# Substitutions in a nanobody against the polycystin-1 PKD domain

The target was a PKD domain of human polycystin-1: LEVLRVEPAACIPTQPDARLTAYVTGNPAHYLFDWTFGDGSSNTTVRGCPTVTHNFTRSGTFPLALVLSSRVNRAHYFTSICVEPEVGNV

The starting binder was a nanobody of 122 residues: QWQLVESGGGLVQAGGSLRLSCTASGFSLSTYIMGWYRQTAGNEREWVAAILINGATFYADSVKGRFTISRDNAKNTVYLQMNSLKPEDTAVYYCAAGRGLFSSSASAAKYWGQGTPVTVSS

Modelled complex:
Amino acid sequence: LEVLRVEPAACIPTQPDARLTAYVTGNPAHYLFDWTFGDGSSNTTVRGCPTVTHNFTRSGTFPLALVLSSRVNRAHYFTSICVEPEVGNV
Amino acid sequence: QWQLVESGGGLVQAGGSLRLSCTASGFSLSTYIMGWYRQTAGNEREWVAAILINGATFYADSVKGRFTISRDNAKNTVYLQMNSLKPEDTAVYYCAAGRGLFSSSASAAKYWGQGTPVTVSS
């Protein structure tokens, strides 16, 4: 059980419904995905789906944690996500 | 060229404390996620703690409340303060740095130290 990466790796703009996708070993339908976005928002738990949407309301670099649970194992993945200011806010 | 060097391991009685240090040379640890792992004989490496770029910390359930990870960017050093040590904490402790760290696999870490042994006697 392993998280291979989370996309997008490049900075994303501030926008509603930003999509993050975890690429994992095995069958994602069998896992619980517990996301921590590091921007002050509540954690999000998704069952059996490696994609989550999230509204980043301010720019910055936020710590990201993903806890992946199967019947027998848990895996932790830690990274950072870069969120850029929305074009036209100046 | 690049190096992570752990220190501070040793023999301690149960209930005691140790502070491990991990100093980077050849690169700045301030732009990496830092972690500690440990390994007992015959077992896979086990994730212990992580500190993210913004200073947020995470711990394995087995050490939560007893261990504290911290970072001093000016000294290019990460620390693991280990309190209330138990015999099951006996292991070789490894420092790791990466853009991502995994608890079930260390393959994403870019840099590893050689390890520092910790023995907790009963």

Residues are numbered sequentially along each chain, not by an antibody scheme. The structures and binding effects described here, however plausible, were computed and not measured.

## The site

The nanobody lay against the target's β-strands. Binder I33 in CDR1, W47 in the framework, and A50, L52 and F58 in CDR2 surrounded target F78, while binder L52, N54 and A56 covered target P63. In CDR3, L101 and S103 formed backbone hydrogen bonds with target F78 and H76, respectively, and F102 rested against target V3 and Y77. Binder D61 made a salt bridge with target R74.

Each trial altered the reference, meaning the best design so far, and was compared with it.

## Trial 1: F58R

The F58R variant was predicted to bind about as favorably as the reference and was not kept. In CDR2, phenylalanine had touched target A65 and F78; arginine retained only F78, and CDR3's backbone hydrogen bonds rearranged. Arginine's long chain and flat end may partly substitute for a ring.

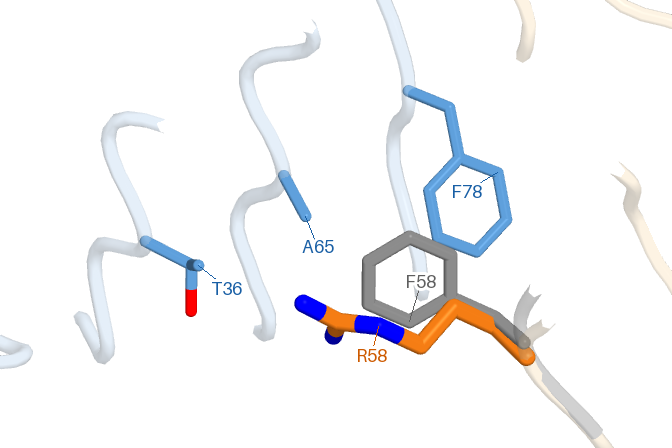
F58R with target T36, A65 and F78, showing the old side chain in gray, the new in orange and target residues in blue. Throughout, dashed lines are the polar contacts of just the one model drawn; some don't hold up in repeat predictions, and the text doesn't count them.

## Trial 2: F102I, S104E and S105R

With F102I, S104E and S105R in CDR3, predicted affinity was essentially unaltered, so the reference stayed. The pose shifted: binder I102 lacked the old ring's packing against target V3 and Y77 but bonded to the F78 backbone. From previously little-used positions, binder E104 hydrogen-bonded to target H76 and R105 formed a salt bridge with target E2. Lost backbone bonds at binder L101 and S103 may have offset these gains.

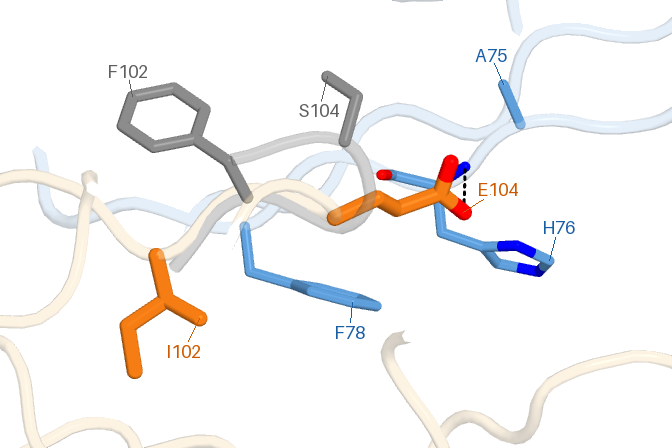
F102I and S104E with target A75, H76 and F78, the old binder overlaid on the new pose.

## Trial 3: L52I, I53A and L101T

The predicted effect of L52I, I53A and L101T was weaker binding, and they were dropped. Binder L52 had covered target P63 and F78, I53 had grazed target S80, and L101 had paired with the target backbone. The variant could not be placed reliably, so contacts could not explain the loss.

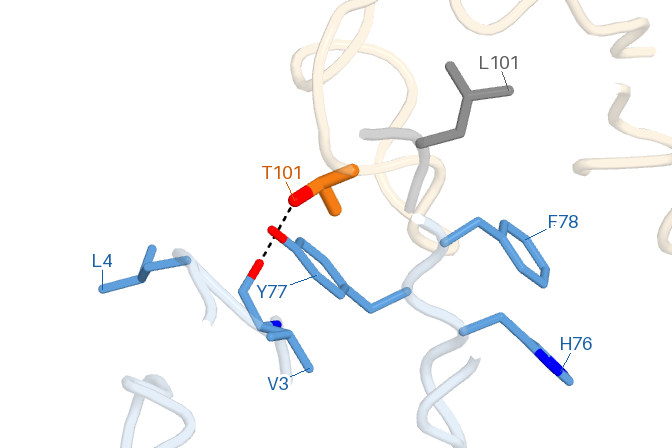
L101T with target V3, L4, H76, Y77 and F78.

## Trial 4: N54Y, F58Y and F102I

Together, N54Y, F58Y and F102I were predicted to be detrimental and were discarded. The original CDR2 residues had touched target P63, A65 and F78, and F102 in CDR3 had touched target V3 and Y77. No dependable structure emerged, and no single substitution could be blamed.

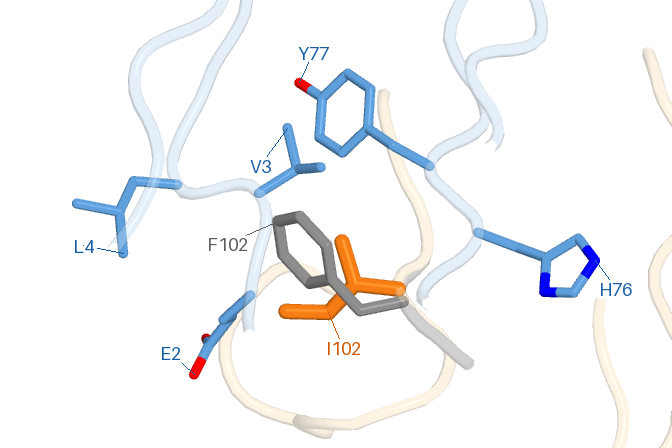
F102I with target E2, V3, L4, H76 and Y77.

## Trial 5: S105Y

The modelled S105Y variant bound about as well as the reference, which was retained. Neither serine nor tyrosine at this CDR3 position held a steady contact, although nearby backbone bonds rearranged. An aromatic ring presumably adds little without a surface to cover.

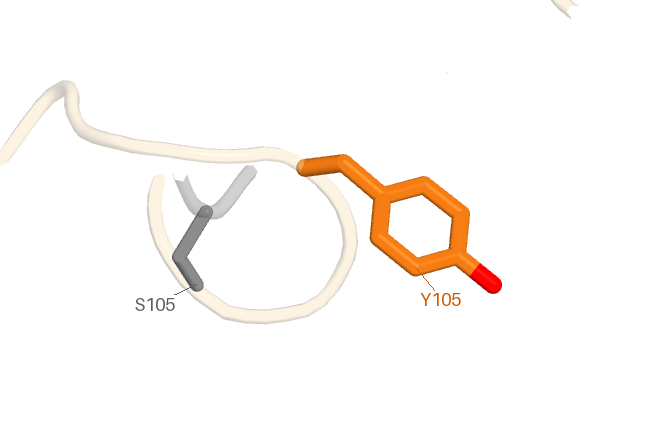
S105Y, with the old binder overlaid on the new pose and no target residue near enough to draw.

## Trial 6: I33V

I33V left predicted affinity about the same and was not adopted. In CDR1, isoleucine had lain against target F78 and T79. Valine is one carbon smaller, but the pose was too uncertain to show whether it preserved that packing.

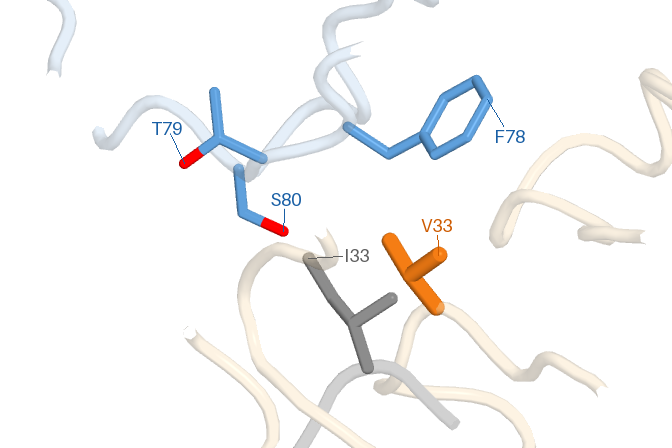
I33V with target F78, T79 and S80.

## Trial 7: G100T

The computed effect of G100T was stronger binding, and this variant became the reference. The CDR3 glycine had only brushed target F78. Threonine settled against target Y77 and T79 and hydrogen-bonded to T79. Its methyl and hydroxyl groups plausibly suited a patch offering both an aromatic surface and a polar partner.

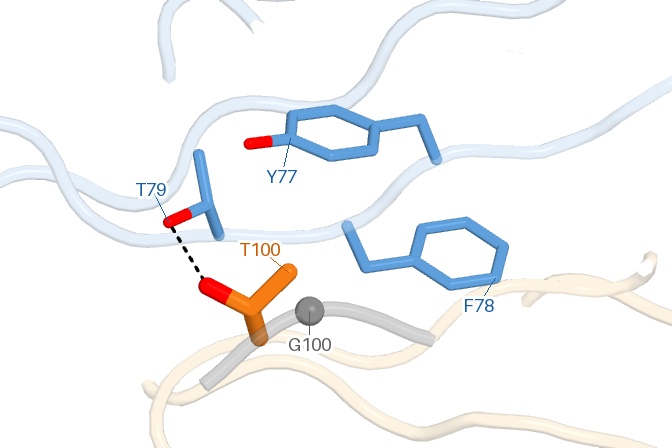
G100T with target Y77, F78 and T79.

## Trial 8: L29F, S105R and A108R

L29F, S105R and A108R were predicted to be beneficial together, and all were carried forward. None of the old residues had steadily contacted the target, nor did F29 in CDR1 or R108 in CDR3. Binder R105, however, reached target E2. Positive charge near that acidic loop residue may have helped, but no substitution was tested alone.

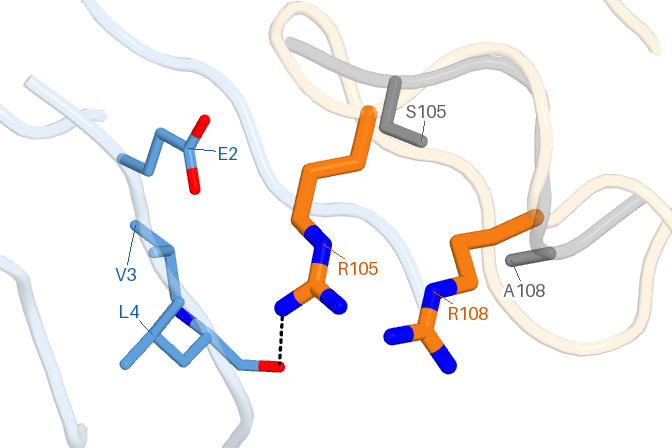
S105R and A108R with target E2, V3 and L4.

## Trial 9: N54K

The N54K variant was predicted to bind slightly more favorably and became the reference. Like asparagine, the CDR2 lysine touched target P63, but it added a hydrogen bond to the backbone of target T61. Its longer reach may account for the small gain.

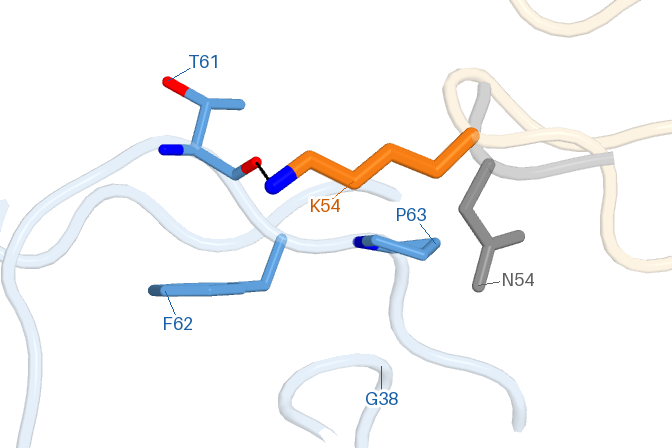
N54K with target G38, T61, F62 and P63.

## Trial 10: T100L

T100L compromised predicted affinity, so threonine stayed. Leucine preserved CDR3's packing against target Y77 and T79 but lost the hydrogen bond to T79. Since threonine outperformed both glycine and leucine, this position probably rewarded compact packing combined with a hydroxyl group.

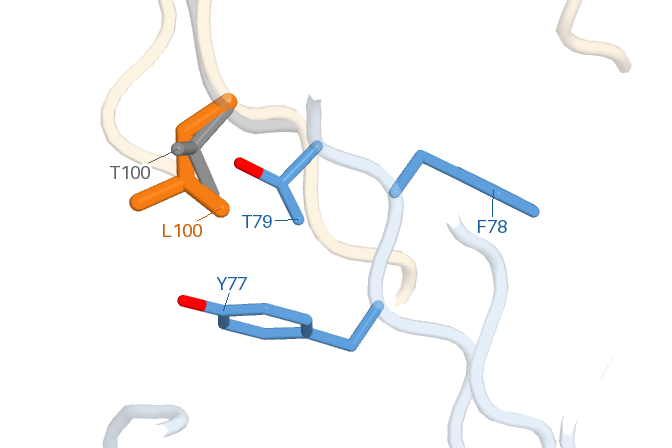
T100L with target Y77, F78 and T79.

## Trial 11: T57A

With T57A, binding was expected to be neither stronger nor weaker, and the reference stood. Neither residue at this CDR2 position steadily touched the target, consistent with a side chain that contributed little to the interface.

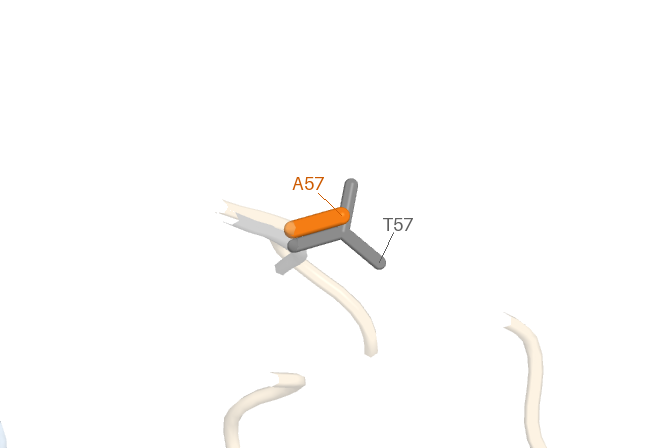
T57A, with no target residue near enough to draw.

## Trial 12: S28T, I53P and A109I

S28T, I53P and A109I were predicted to be strongly detrimental and were rejected. Binder positions 28 in CDR1 and 109 in CDR3 had no steady contacts before or after. In CDR2, I53 by now rested against target T61 and P63, whereas proline only skimmed P63 and S80. Binder T100 also lost its hydrogen bond to target T79. Proline may have distorted CDR2, though its effect was not isolated.

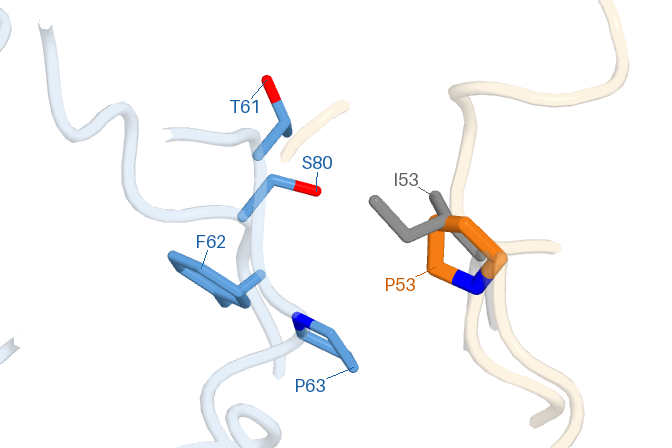
I53P with target T61, F62, P63 and S80.

## Trial 13: F58T

The F58T variant was computed to bind far less favorably and was dropped. In this reference, the CDR2 phenylalanine spanned target T36, A65 and F78. Threonine reached only F78 and was probably too small to cover the patch.

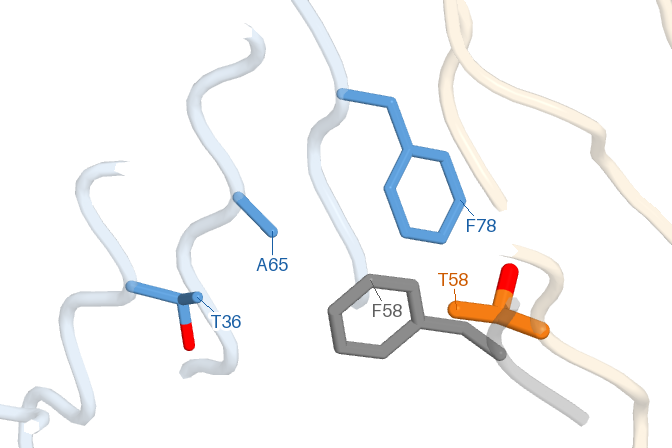
F58T with target T36, A65 and F78.

## Trial 14: F58L

F58L severely compromised predicted affinity and was not kept. Leucine retained target A65 and F78 but missed T36, and binder I53 lost contact with target P63. Hydrophobicity alone seemed insufficient. Reach and flatness may have mattered more, which would fit arginine's tolerance in the starting design.

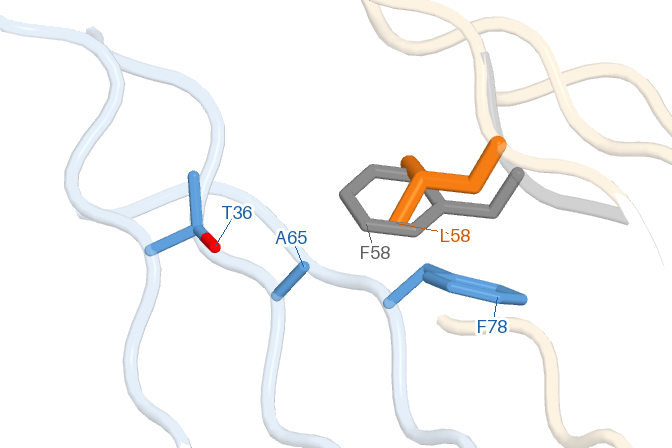
F58L with target T36, A65 and F78.

## Trial 15: L101F

The expected effect of L101F was much weaker binding, so leucine stayed. The CDR3 phenylalanine kept the backbone bond to target F78 and added packing against it. However, binder F58 lost contact with target T36, and T100 lost its packing against target T79. The larger ring may have disturbed its neighbors around an already well-covered residue.

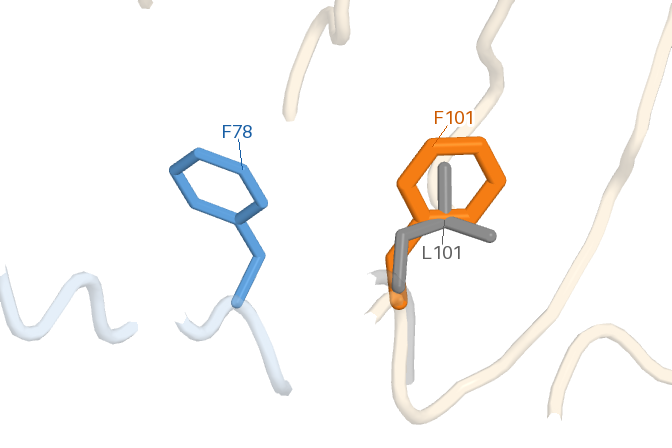
L101F with target F78.

## Trial 16: F58Y

F58Y was predicted to be neutral, leaving the reference unchanged. Tyrosine held target A65 and F78 but not T36, and the salt bridge from binder D61 to target R74 disappeared. Leucine had touched the same target residues and fared far worse, suggesting that a broad, flat side chain mattered more than the T36 contact.

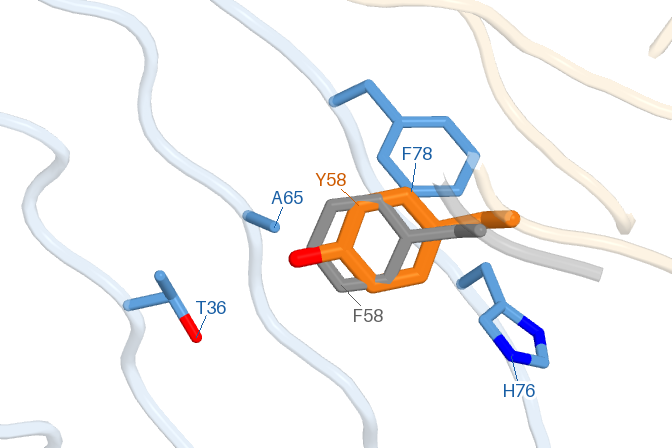
F58Y with target T36, A65, H76 and F78.

## Trial 17: I53L

The I53L variant was predicted to bind less favorably than the reference and was set aside. Isoleucine had fitted against target T61 and P63, whereas leucine merely grazed these and S80. Binder F58 also lost target T36. The two side chains are isomers, so the fit of CDR2 probably depended on where the chain branched.

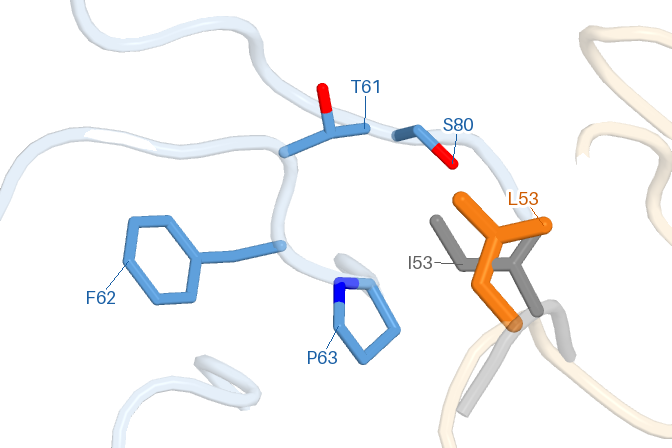
I53L with target T61, F62, P63 and S80.

## Trial 18: S103R

With S103R, predicted affinity fell sharply, and the substitution was rejected. The CDR3 serine had nestled against target H76, hydrogen-bonding to its backbone through both main chain and side chain. Arginine may have been too bulky for that close approach, although no reliable pose was available to confirm this.

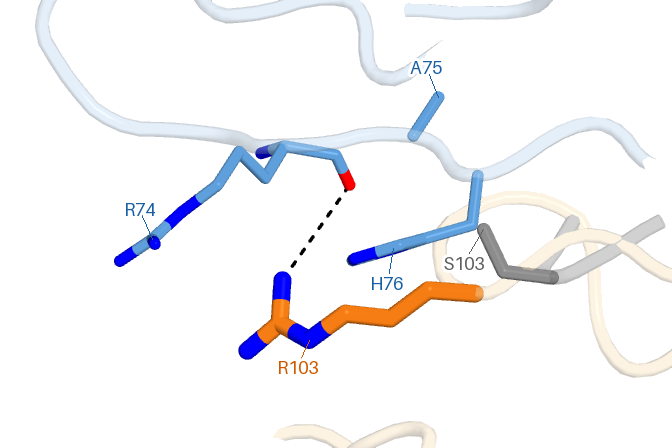
S103R with target R74, A75 and H76.

## Trial 19: S103L

The computed effect of S103L was far weaker binding, and serine was retained. Leucine has no hydroxyl to offer target H76, and this variant also lacked a trustworthy pose. Since charged and nonpolar replacements both fared badly, serine's small size, its hydroxyl or both probably mattered.

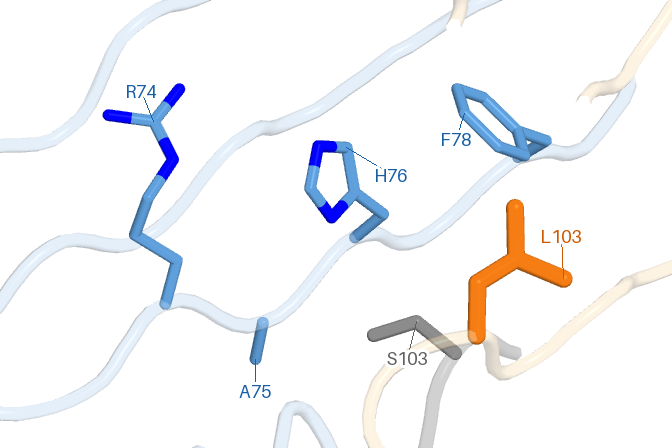
S103L with target R74, A75, H76 and F78.

## The final design

The best design carried L29F, N54K, G100T, S105R and A108R: QWQLVESGGGLVQAGGSLRLSCTASGFSFSTYIMGWYRQTAGNEREWVAAILIKGATFYADSVKGRFTISRDNAKNTVYLQMNSLKPEDTAVYYCAAGRTLFSSRASRAKYWGQGTPVTVSS

It was predicted to bind far better than the start, with moderate confidence in the modelled interface. In that model, target E2 was contacted by binder S104 rather than R105, leaving the arginine's role uncertain.

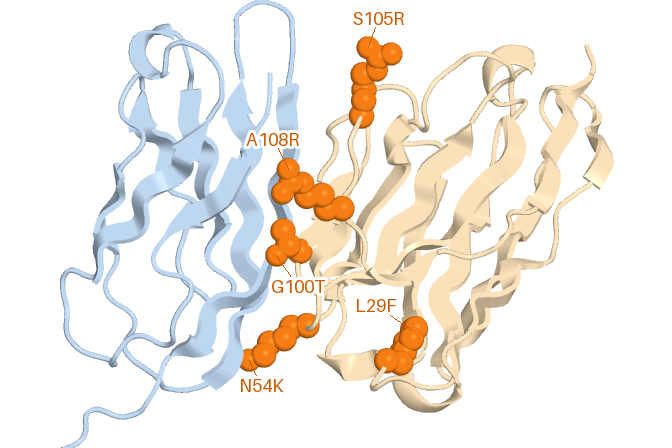
The whole final complex, with the target pale blue, the binder pale orange and side chains that differ from the start as orange spheres.

## What this target wants from a binder

The predictions favored a largely hydrophobic cover over target F78 and P63, supplied by binder I33, W47, A50, L52, I53 and F58. Binder position 53 did best with isoleucine, and lysine at 54 added a little, apparently by reaching the target backbone. Position 58 suited a large, flat side chain such as phenylalanine or tyrosine, with arginine tolerated in the starting design.

In CDR3, the predictions favored backbone pairing with target H76 and F78, supported by a compact hydrogen-bonding threonine at 100, leucine at 101 and a small serine at 103. Binder F29, R105 and R108 were supported only as a group.

The predictions disfavored threonine or leucine at binder position 58, leucine at 53 or 100, phenylalanine at 101 and bulky residues at 103. On this surface, shape and well-placed hydrogen bonds appeared to count for more than added hydrophobic bulk.